# Substitutions in a minibinder for a carboxymuconolactone decarboxylase family protein

Our target was a carboxymuconolactone decarboxylase family protein from Actinomycetes.

Target sequence: MNERFQRGAARQAELGGPGGIRGRVYGQLADIAPDLHRFAVEFAYGDIHSRPGLDAGRRELVIIGALIALGDTRPQLEAHLGSALNAGVTPGEIVEAVLQALPYAGFPRVLSAMTVARGVLAARDLLPLTDSIAQ

Starting binder: SISFAAAMRSIIPVFKNEEDYYELYYMLDELYDGEFEDEEEREEAIRDFLRRLEDWLRSRGYSDEDTAKVVRGFYDFLN

This is the structural model for those sequences.
């Protein structure tokens, strides 16, 4: 196995476990486009996410912002919200990052994204928020 | 138990090719999508998964040593 794969697979494991959207999506497409998972592992995680110049949590916040702006990205947004939490981004920081997208992506996309974020936080028993940002 | 990241760091290098690693991801979907009535049912599902994993690795030509490393890593993660 090549170095890009090993680096990417290790990073992917740090950011999320087996199953979930990653296993379902890539497994469903394995009979038509099996290389999609390899591209994600080697390129997205191995080549880019694993670069030393920005920590994993901050990288996840940039990814979340891009997915919000694209819209219609709920499965990917769910996965990357989970990755942000796994990288040490707090529930409060997630809410602030989604709010920060509002001037640039608009209310429909942000309301949808906040609804997704609520679901991810609820599934992890992280609600209600206990800090001042809920005010 | 140990984290998924810790388990994977030790067992990723054992795989002969990337396709076998990806197949493992797909095998884990069944376990993670399962709904269990109680802890006993969950523990049995984990044991069955580890047996299927062991058999599959041997069918792919992995040595007894490498098979044991992978199975042990998942046992430690899942328990």
């Amino acid at each position: 196995m090549n170095e890009r794969f090993q680096r990417g697979a290790a990073r992917q494991a740090e950011l999320g476990g087996p199953g979930g959207i990653r296993g379902r999506v890539y497994g469903q497409l394995a009979d038509i486009a099996p290389d999609l998972h390899r591209f994600a592992v080697e390129f997205a995680y191995g080549d880019i996410h694993s670069r030393p110049g920005l920590d994993a949590g901050r990288r996840e916040l940039v990814i979340i912002g891009a997915l919000i702006a694209l819209g219609d990205t709920r499965p990917q947004l769910e996965a990357h919200l989970g990755s942000a939490l796994n990288a040490g981004v707090t529930p409060g920081e997630i809410v602030e990052a989604v709010l920060q997208a509002l001037p640039y992506a608009g209310f429909p996309r942000v309301l949808s994204a906040m609804t997704v974020a609520r679901g991810v936080l609820a599934a992890r028993d992280l609600l209600p928020l206990t800090d001042s940002i809920a005010q | 138990s140990i984290s998924f990241a810790a388990a994977m760091r030790s067992i990723i290098p054992v795989f002969k090719n990337e396709e076998d690693y990806y197949e493992l991801y797909y095998m884990l979907d069944e376990l993670y999508d399962g709904e269990f009535e109680d802890e006993e049912e969950r523990e049995e599902a984990i044991r069955d998964f580890l047996r299927r994993l062991e058999d599959w690795l041997r069918s792919r030509g992995y040595s007894d040593e490498d098979t044991a490393k992978v199975v042990r890593g998942f046992y430690d993660f899942l328990n």

Nothing was measured in a lab: every structure and every outcome came from a computer prediction.

## N17→Y and E18→A

Let's begin with two neighbours on the binder. N17, in a loop, grazed target M1. E18, on helix 2, touched target M1 and F5, hydrogen-bonded to N2 and sat near the like charge of E42.

Together, N17→Y and E18→A were predicted to be neutral, so the starting design remained the incumbent, our best so far. Y17 still grazed target M1, while A18 kept only the F5 contact. Apparently the glutamate was dispensable.

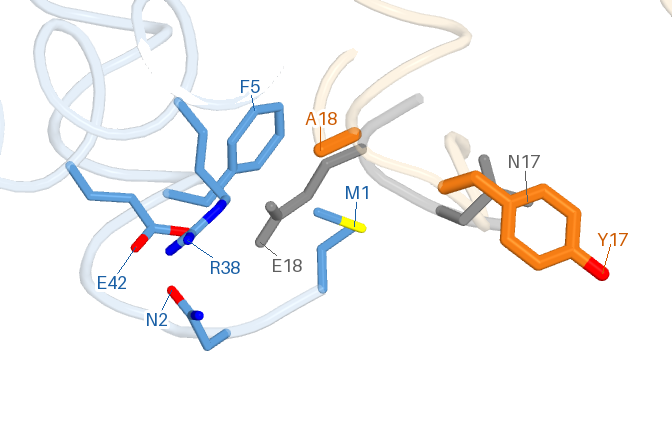
N17→Y and E18→A with target M1, N2, F5, R38 and E42, showing old side chains in gray, new ones in orange and target residues in blue. The close-ups each come from a single predicted structure, whose polar contacts are dashed; a bond that most other predictions lack is treated as absent in the text.

## F4→Y and Y22→L

Next came two aromatic residues. F4, on helix 1, lay against target A13, G17 and P18, and Y22, on helix 2, against target F5, H37, R38 and V41.

The modelled interface improved greatly, and this mutant became the incumbent. Y4 added target G16, L22 let go of target V41, and binder K16 gained a backbone hydrogen bond with target M1. Tyrosine may have covered the glycine-rich loop better, or leucine may have let helix 2 settle, but we can't divide the credit.

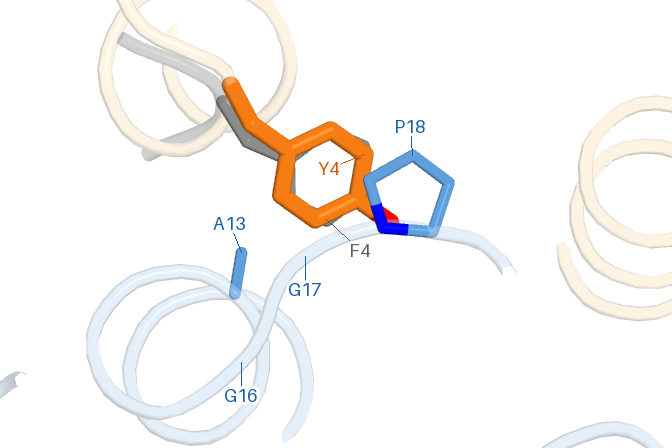
F4→Y beside target A13, G16, G17 and P18.

## A5→R and Y21→R

What about two arginines? A5, on helix 1, touched target E14, and Y21, on helix 2, rested on target M1, F5 and A9.

The predicted effect was strongly negative, and the binder could no longer be placed reliably. Although arginine might have paired with target E14, the two long, charged side chains probably fitted poorly where a methyl group and a ring had been.

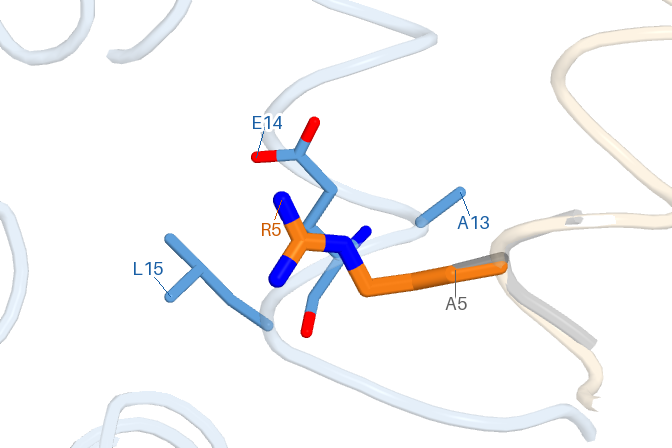
A5→R, overlaid on the incumbent's pose, with target A13, E14 and L15.

## E18→Y and Y21→F

Here E18 became aromatic and Y21 lost its hydroxyl. Both had touched target M1 and F5, with E18 also reaching target N2 and R38, and Y21 reaching target A9.

This mutant came out behind in the prediction. Y18 traded hydrogen bonds with target N2 for others with D35 and R38, and F21 kept the same neighbours, but binder K16 lost its backbone bond to target M1. Perhaps the added bulk or the missing hydroxyl cost more than the new bonds returned.

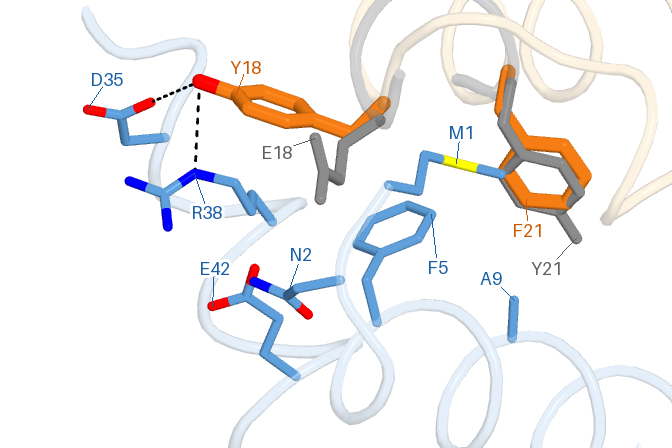
E18→Y and Y21→F among target M1, N2, F5, A9, D35 and R38.

## F15→E and D29→S

Now consider opposite ends of the interface. The binder's loop residue F15 leaned on target M1, while D29, on helix 2, hydrogen-bonded to the backbone of target G19.

These substitutions were predicted to be highly deleterious. With no trustworthy pose, we can only infer that a charge suited the methionine poorly, or that serine held the target's loop less well.

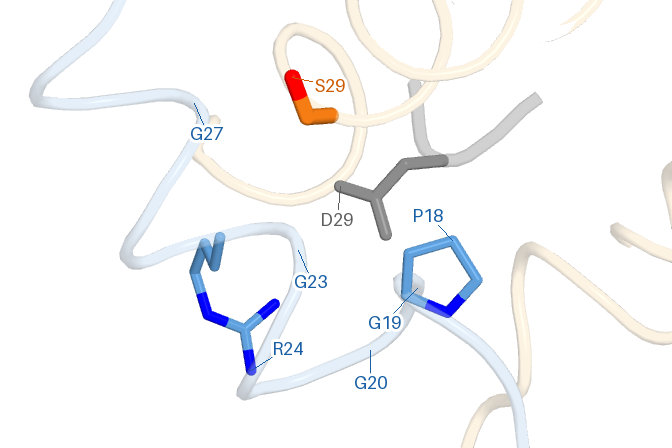
D29→S with target P18, G19, G20, G23, R24 and G27.

## Y4→I and A5→H

Back on helix 1, Y4 covered target A13 and G16 through P18, and A5 met target E14.

The modelled interface deteriorated sharply, leaving the binder's position uncertain. Glycines expose backbone on which a flat ring can lie, and branched isoleucine may have been a poor replacement. Histidine could also have crowded position 5.

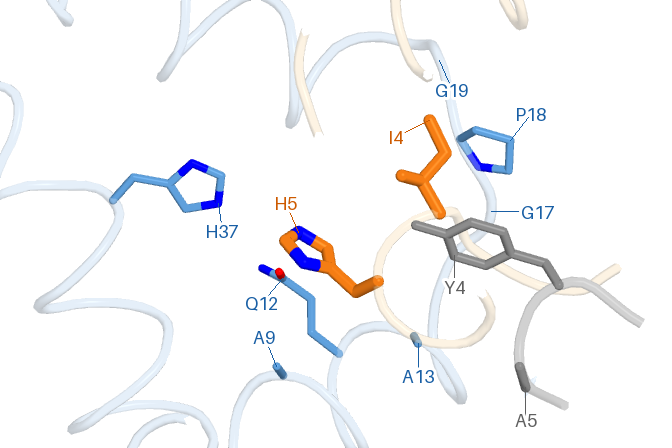
Y4→I and A5→H, overlaid on the incumbent's pose, near target Q12, A13, G17 and P18.

## I12→S and P13→T

Farther along that helix came two small polar residues. I12 had nestled against target Q6, A9 and A10, whereas P13 only brushed Q6.

The predicted effect was negative. S12 merely skimmed target M1, T13 found no stable partner, and the salt bridge from binder R9 to target E14 disappeared. Serine was probably too small and polar to cover the two alanines.

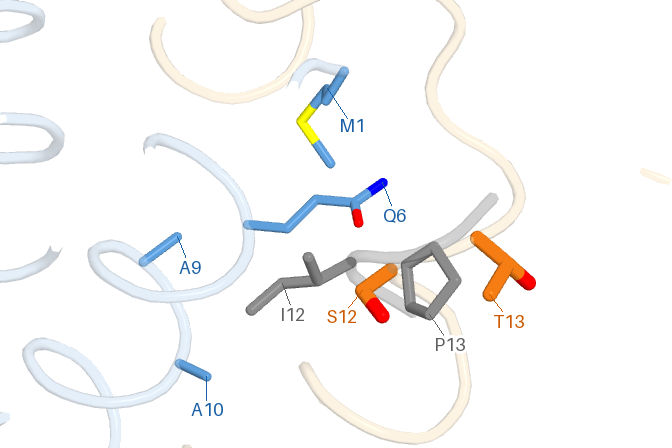
I12→S and P13→T with target M1, Q6, A9 and A10.

## P13→L and F77→I

This mutant replaced P13, with its faint contact to target Q6, and F77, which reached from helix 4 to target P18.

It fell behind the incumbent in the prediction. Neither new residue held a steady contact, and binder Y4 lost target G16, although binder Y25 and D33 picked up contacts on that loop. Aromatic rings pack well against proline, so losing F77 was a plausible cause.

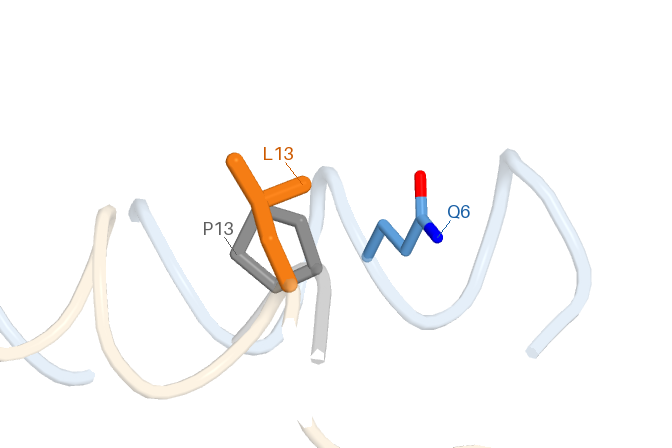
P13→L beside target Q6.

## I12→R, K16→E and F77→Y

Here three binder residues changed. I12 had covered target Q6, A9 and A10, K16 had bonded backbone to backbone with target M1, and F77 had touched target P18.

The combination was predicted to be strongly deleterious, and no dependable arrangement emerged. Arginine, like serine, may have been too polar for the alanine patch, though either other substitution could have contributed.

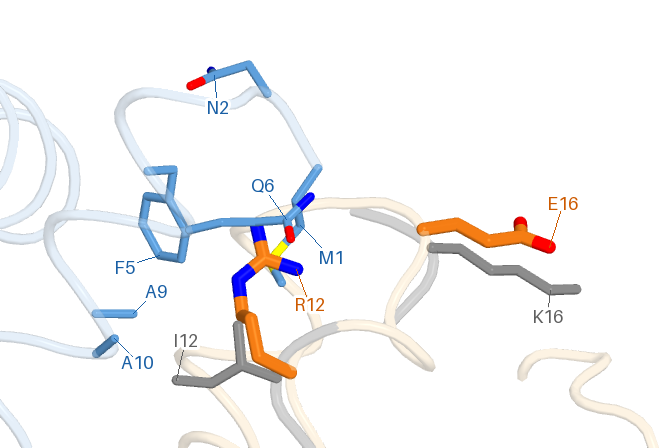
I12→R and K16→E, overlaid on the incumbent's pose, with target M1, Q6, A9 and A10.

## M8→K, Y21→M and D29→T

M8, on helix 1, lay against target A13. On helix 2, Y21 covered target M1, F5 and A9, and D29 bonded to the backbone of target G19.

This mutant came out far behind in the prediction, without a credible pose. Burying a lysine, removing a ring and losing a carboxylate were all possible reasons.

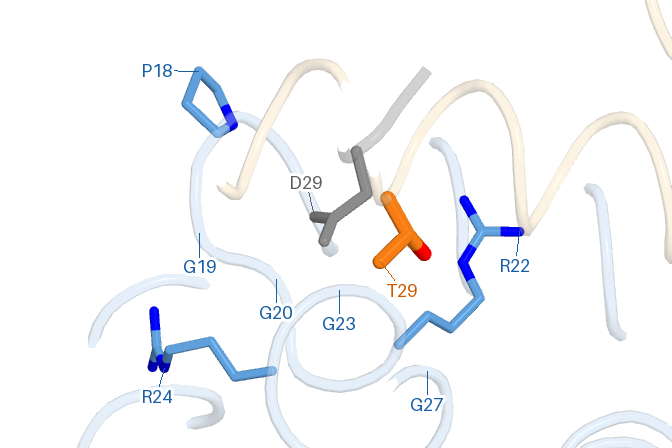
D29→T with target P18, G19, G20, R22 and G23.

## E18→P and Y25→E

Now helix 2 lost one glutamate and gained another. E18 had contacted target M1, N2, F5 and R38, close to E42, and Y25 had rested on target G23 and H37.

The predicted effect was positive, giving us a new incumbent. Binder P18 still touched target M1, F5 and R38, without a like charge near E42. Binder E25 and D29 both formed salt bridges with target R22, and binder D33 bonded to the backbone of target G20. That charge pairing was a likely benefit, though proline, often comfortable at the start of a helix, may also have helped.

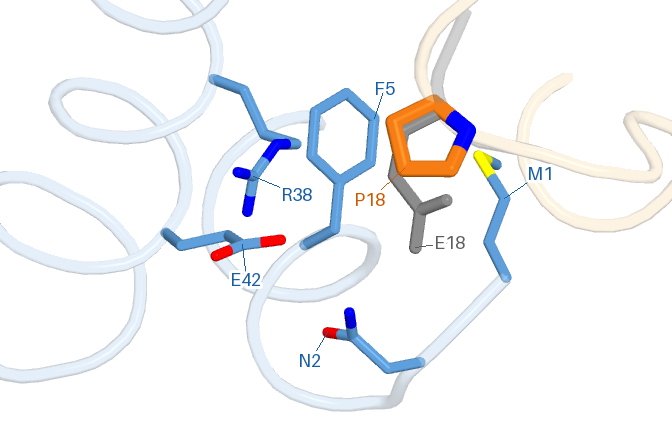
E18→P among target M1, N2, F5, R38 and E42.

## Y21→P and E25→Q

Staying on helix 2, Y21 sat against target M1, F5 and A9, and E25 paired with target R22.

With both replaced, the modelled interface deteriorated severely, and no contacts could be trusted. Glutamine cannot make a salt bridge, while proline removed the ring and may have distorted the helix.

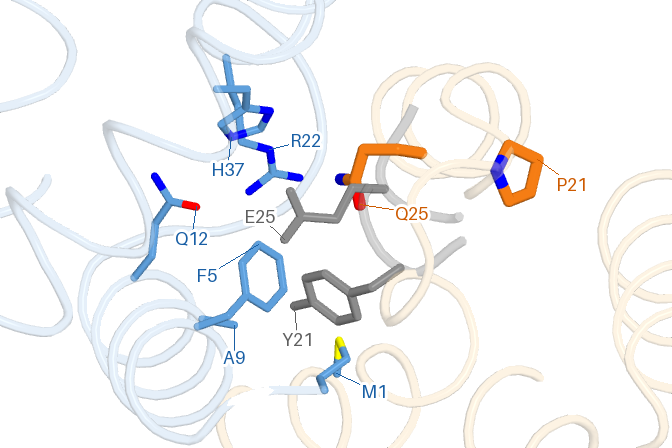
Y21→P and E25→Q, overlaid on the incumbent's pose, with target M1, F5, A9, R22 and H37.

## P13→F and F15→Y

What about larger residues around the end of helix 1? P13 scarcely reached target Q6, and F15 touched target M1.

The predicted effect was large and negative. F13 now met target Q6, and Y15 left target M1 for F5 and Q6. Notice that binder L22 also lost target F5 and R38, which suggested that helix 2 had shifted unfavorably.

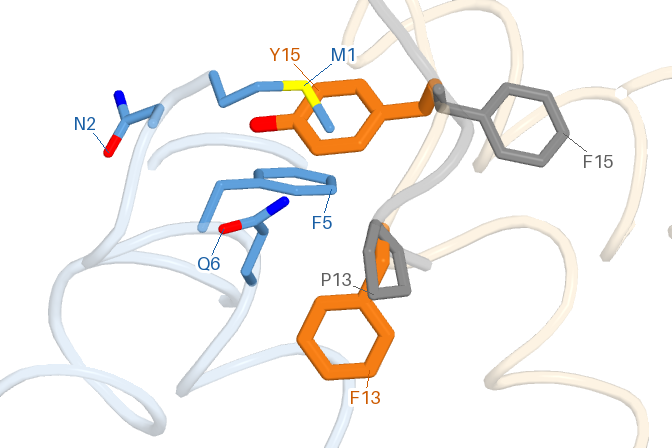
P13→F and F15→Y with target M1, N2, F5 and Q6.

## F15→M and E25→D

These substitutions kept a nonpolar residue where F15 met target M1, and an acid where E25 met target R22.

They were predicted to be very deleterious. M15 and D25 kept those partners, salt bridge included, so the local contacts didn't explain it. Binder L22 again lost target F5 and R38, hinting at a similar shift.

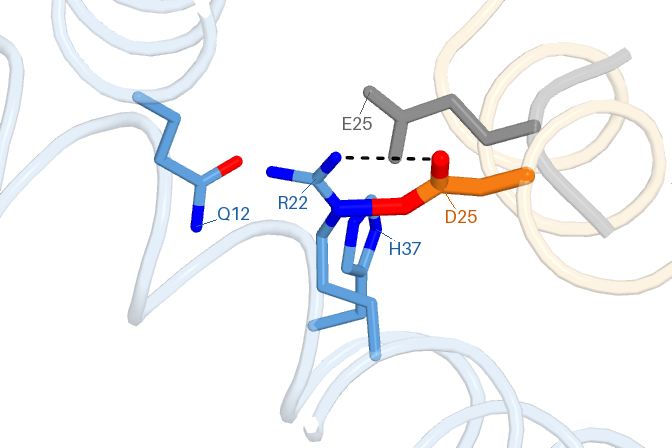
E25→D with target Q12, R22 and H37.

## D55→S, G73→A and F74→Q

Let's turn to D55, on helix 3, and G73 and F74, on helix 4. None had a consistent contact with the target.

This mutant came out ahead in the prediction and became the incumbent. The new residues had no steady contacts either, and binder E19 moved near the like charge of target D35, so the contacts offered no explanation. An effect on the binder's own fold was possible.

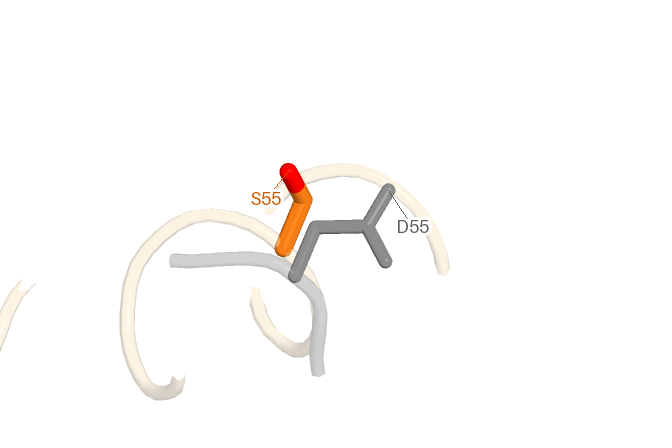
D55→S, with no target residue near enough to draw.

## V14→L and F15→L

Two leucines went in where helix 1 met the loop. V14 had no lasting target contact, while F15 lay on target M1.

The modelled interface deteriorated. L14 stayed unengaged and L15 kept target M1, but binder Y4 lost a hydrogen bond to target R22, and binder L22 again left target F5 and R38. Phenylalanine's shape may have helped position helix 2.

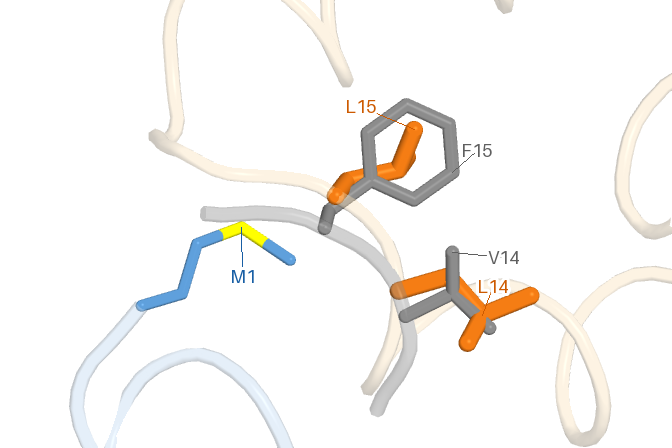
V14→L and F15→L beside target M1.

## The final design

The best design therefore carried F4→Y, E18→P, Y22→L, Y25→E, D55→S, G73→A and F74→Q. It came out far ahead of the start in the prediction, with a confidently modelled interface.

Final binder: SISYAAAMRSIIPVFKNPEDYLELEYMLDELYDGEFEDEEEREEAIRDFLRRLESWLRSRGYSDEDTAKVVRAQYDFLN

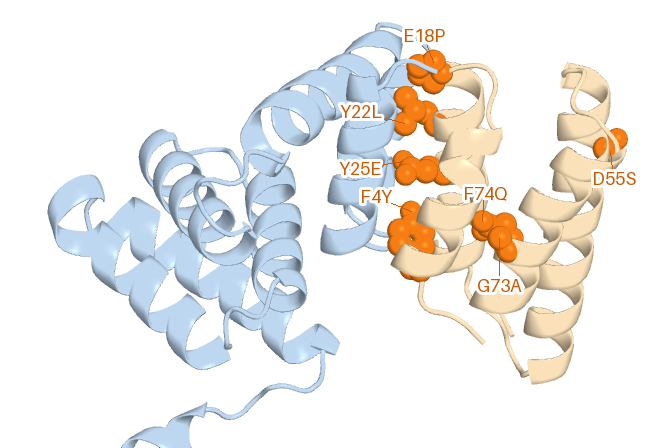
The whole final complex, with the target pale blue, the binder pale orange and side chains that differ from the start as orange spheres.

## What this target wanted from a binder

So what should you take home? Substitutions always came in groups, so each preference is an inference.

First, the predictions favored aromatic and nonpolar cover around target P18, supplied by binder Y4, L28, Y32 and F77. Beside it they favored acids, with binder E25 and D29 pairing with target R22, and binder D29 and D33 bonding to the loop's backbone.

Second, they favored nonpolar packing on the target's helices. Binder M8 and I12 covered the alanines, flanked by the salt bridge from binder R9 to target E14. Binder P18, Y21 and L22 surrounded target F5, and binder L22 and Y26 met target H37.

Finally, they favored keeping binder F15 against target M1, since even mutants with similar residues there fell behind. They argued against charges at binder positions 8, 12, 15 and 21, against removing the rings at 4, 21 and 77, and against replacing the acid at 29. And new local contacts were no guarantee of a predicted gain when contacts elsewhere were lost.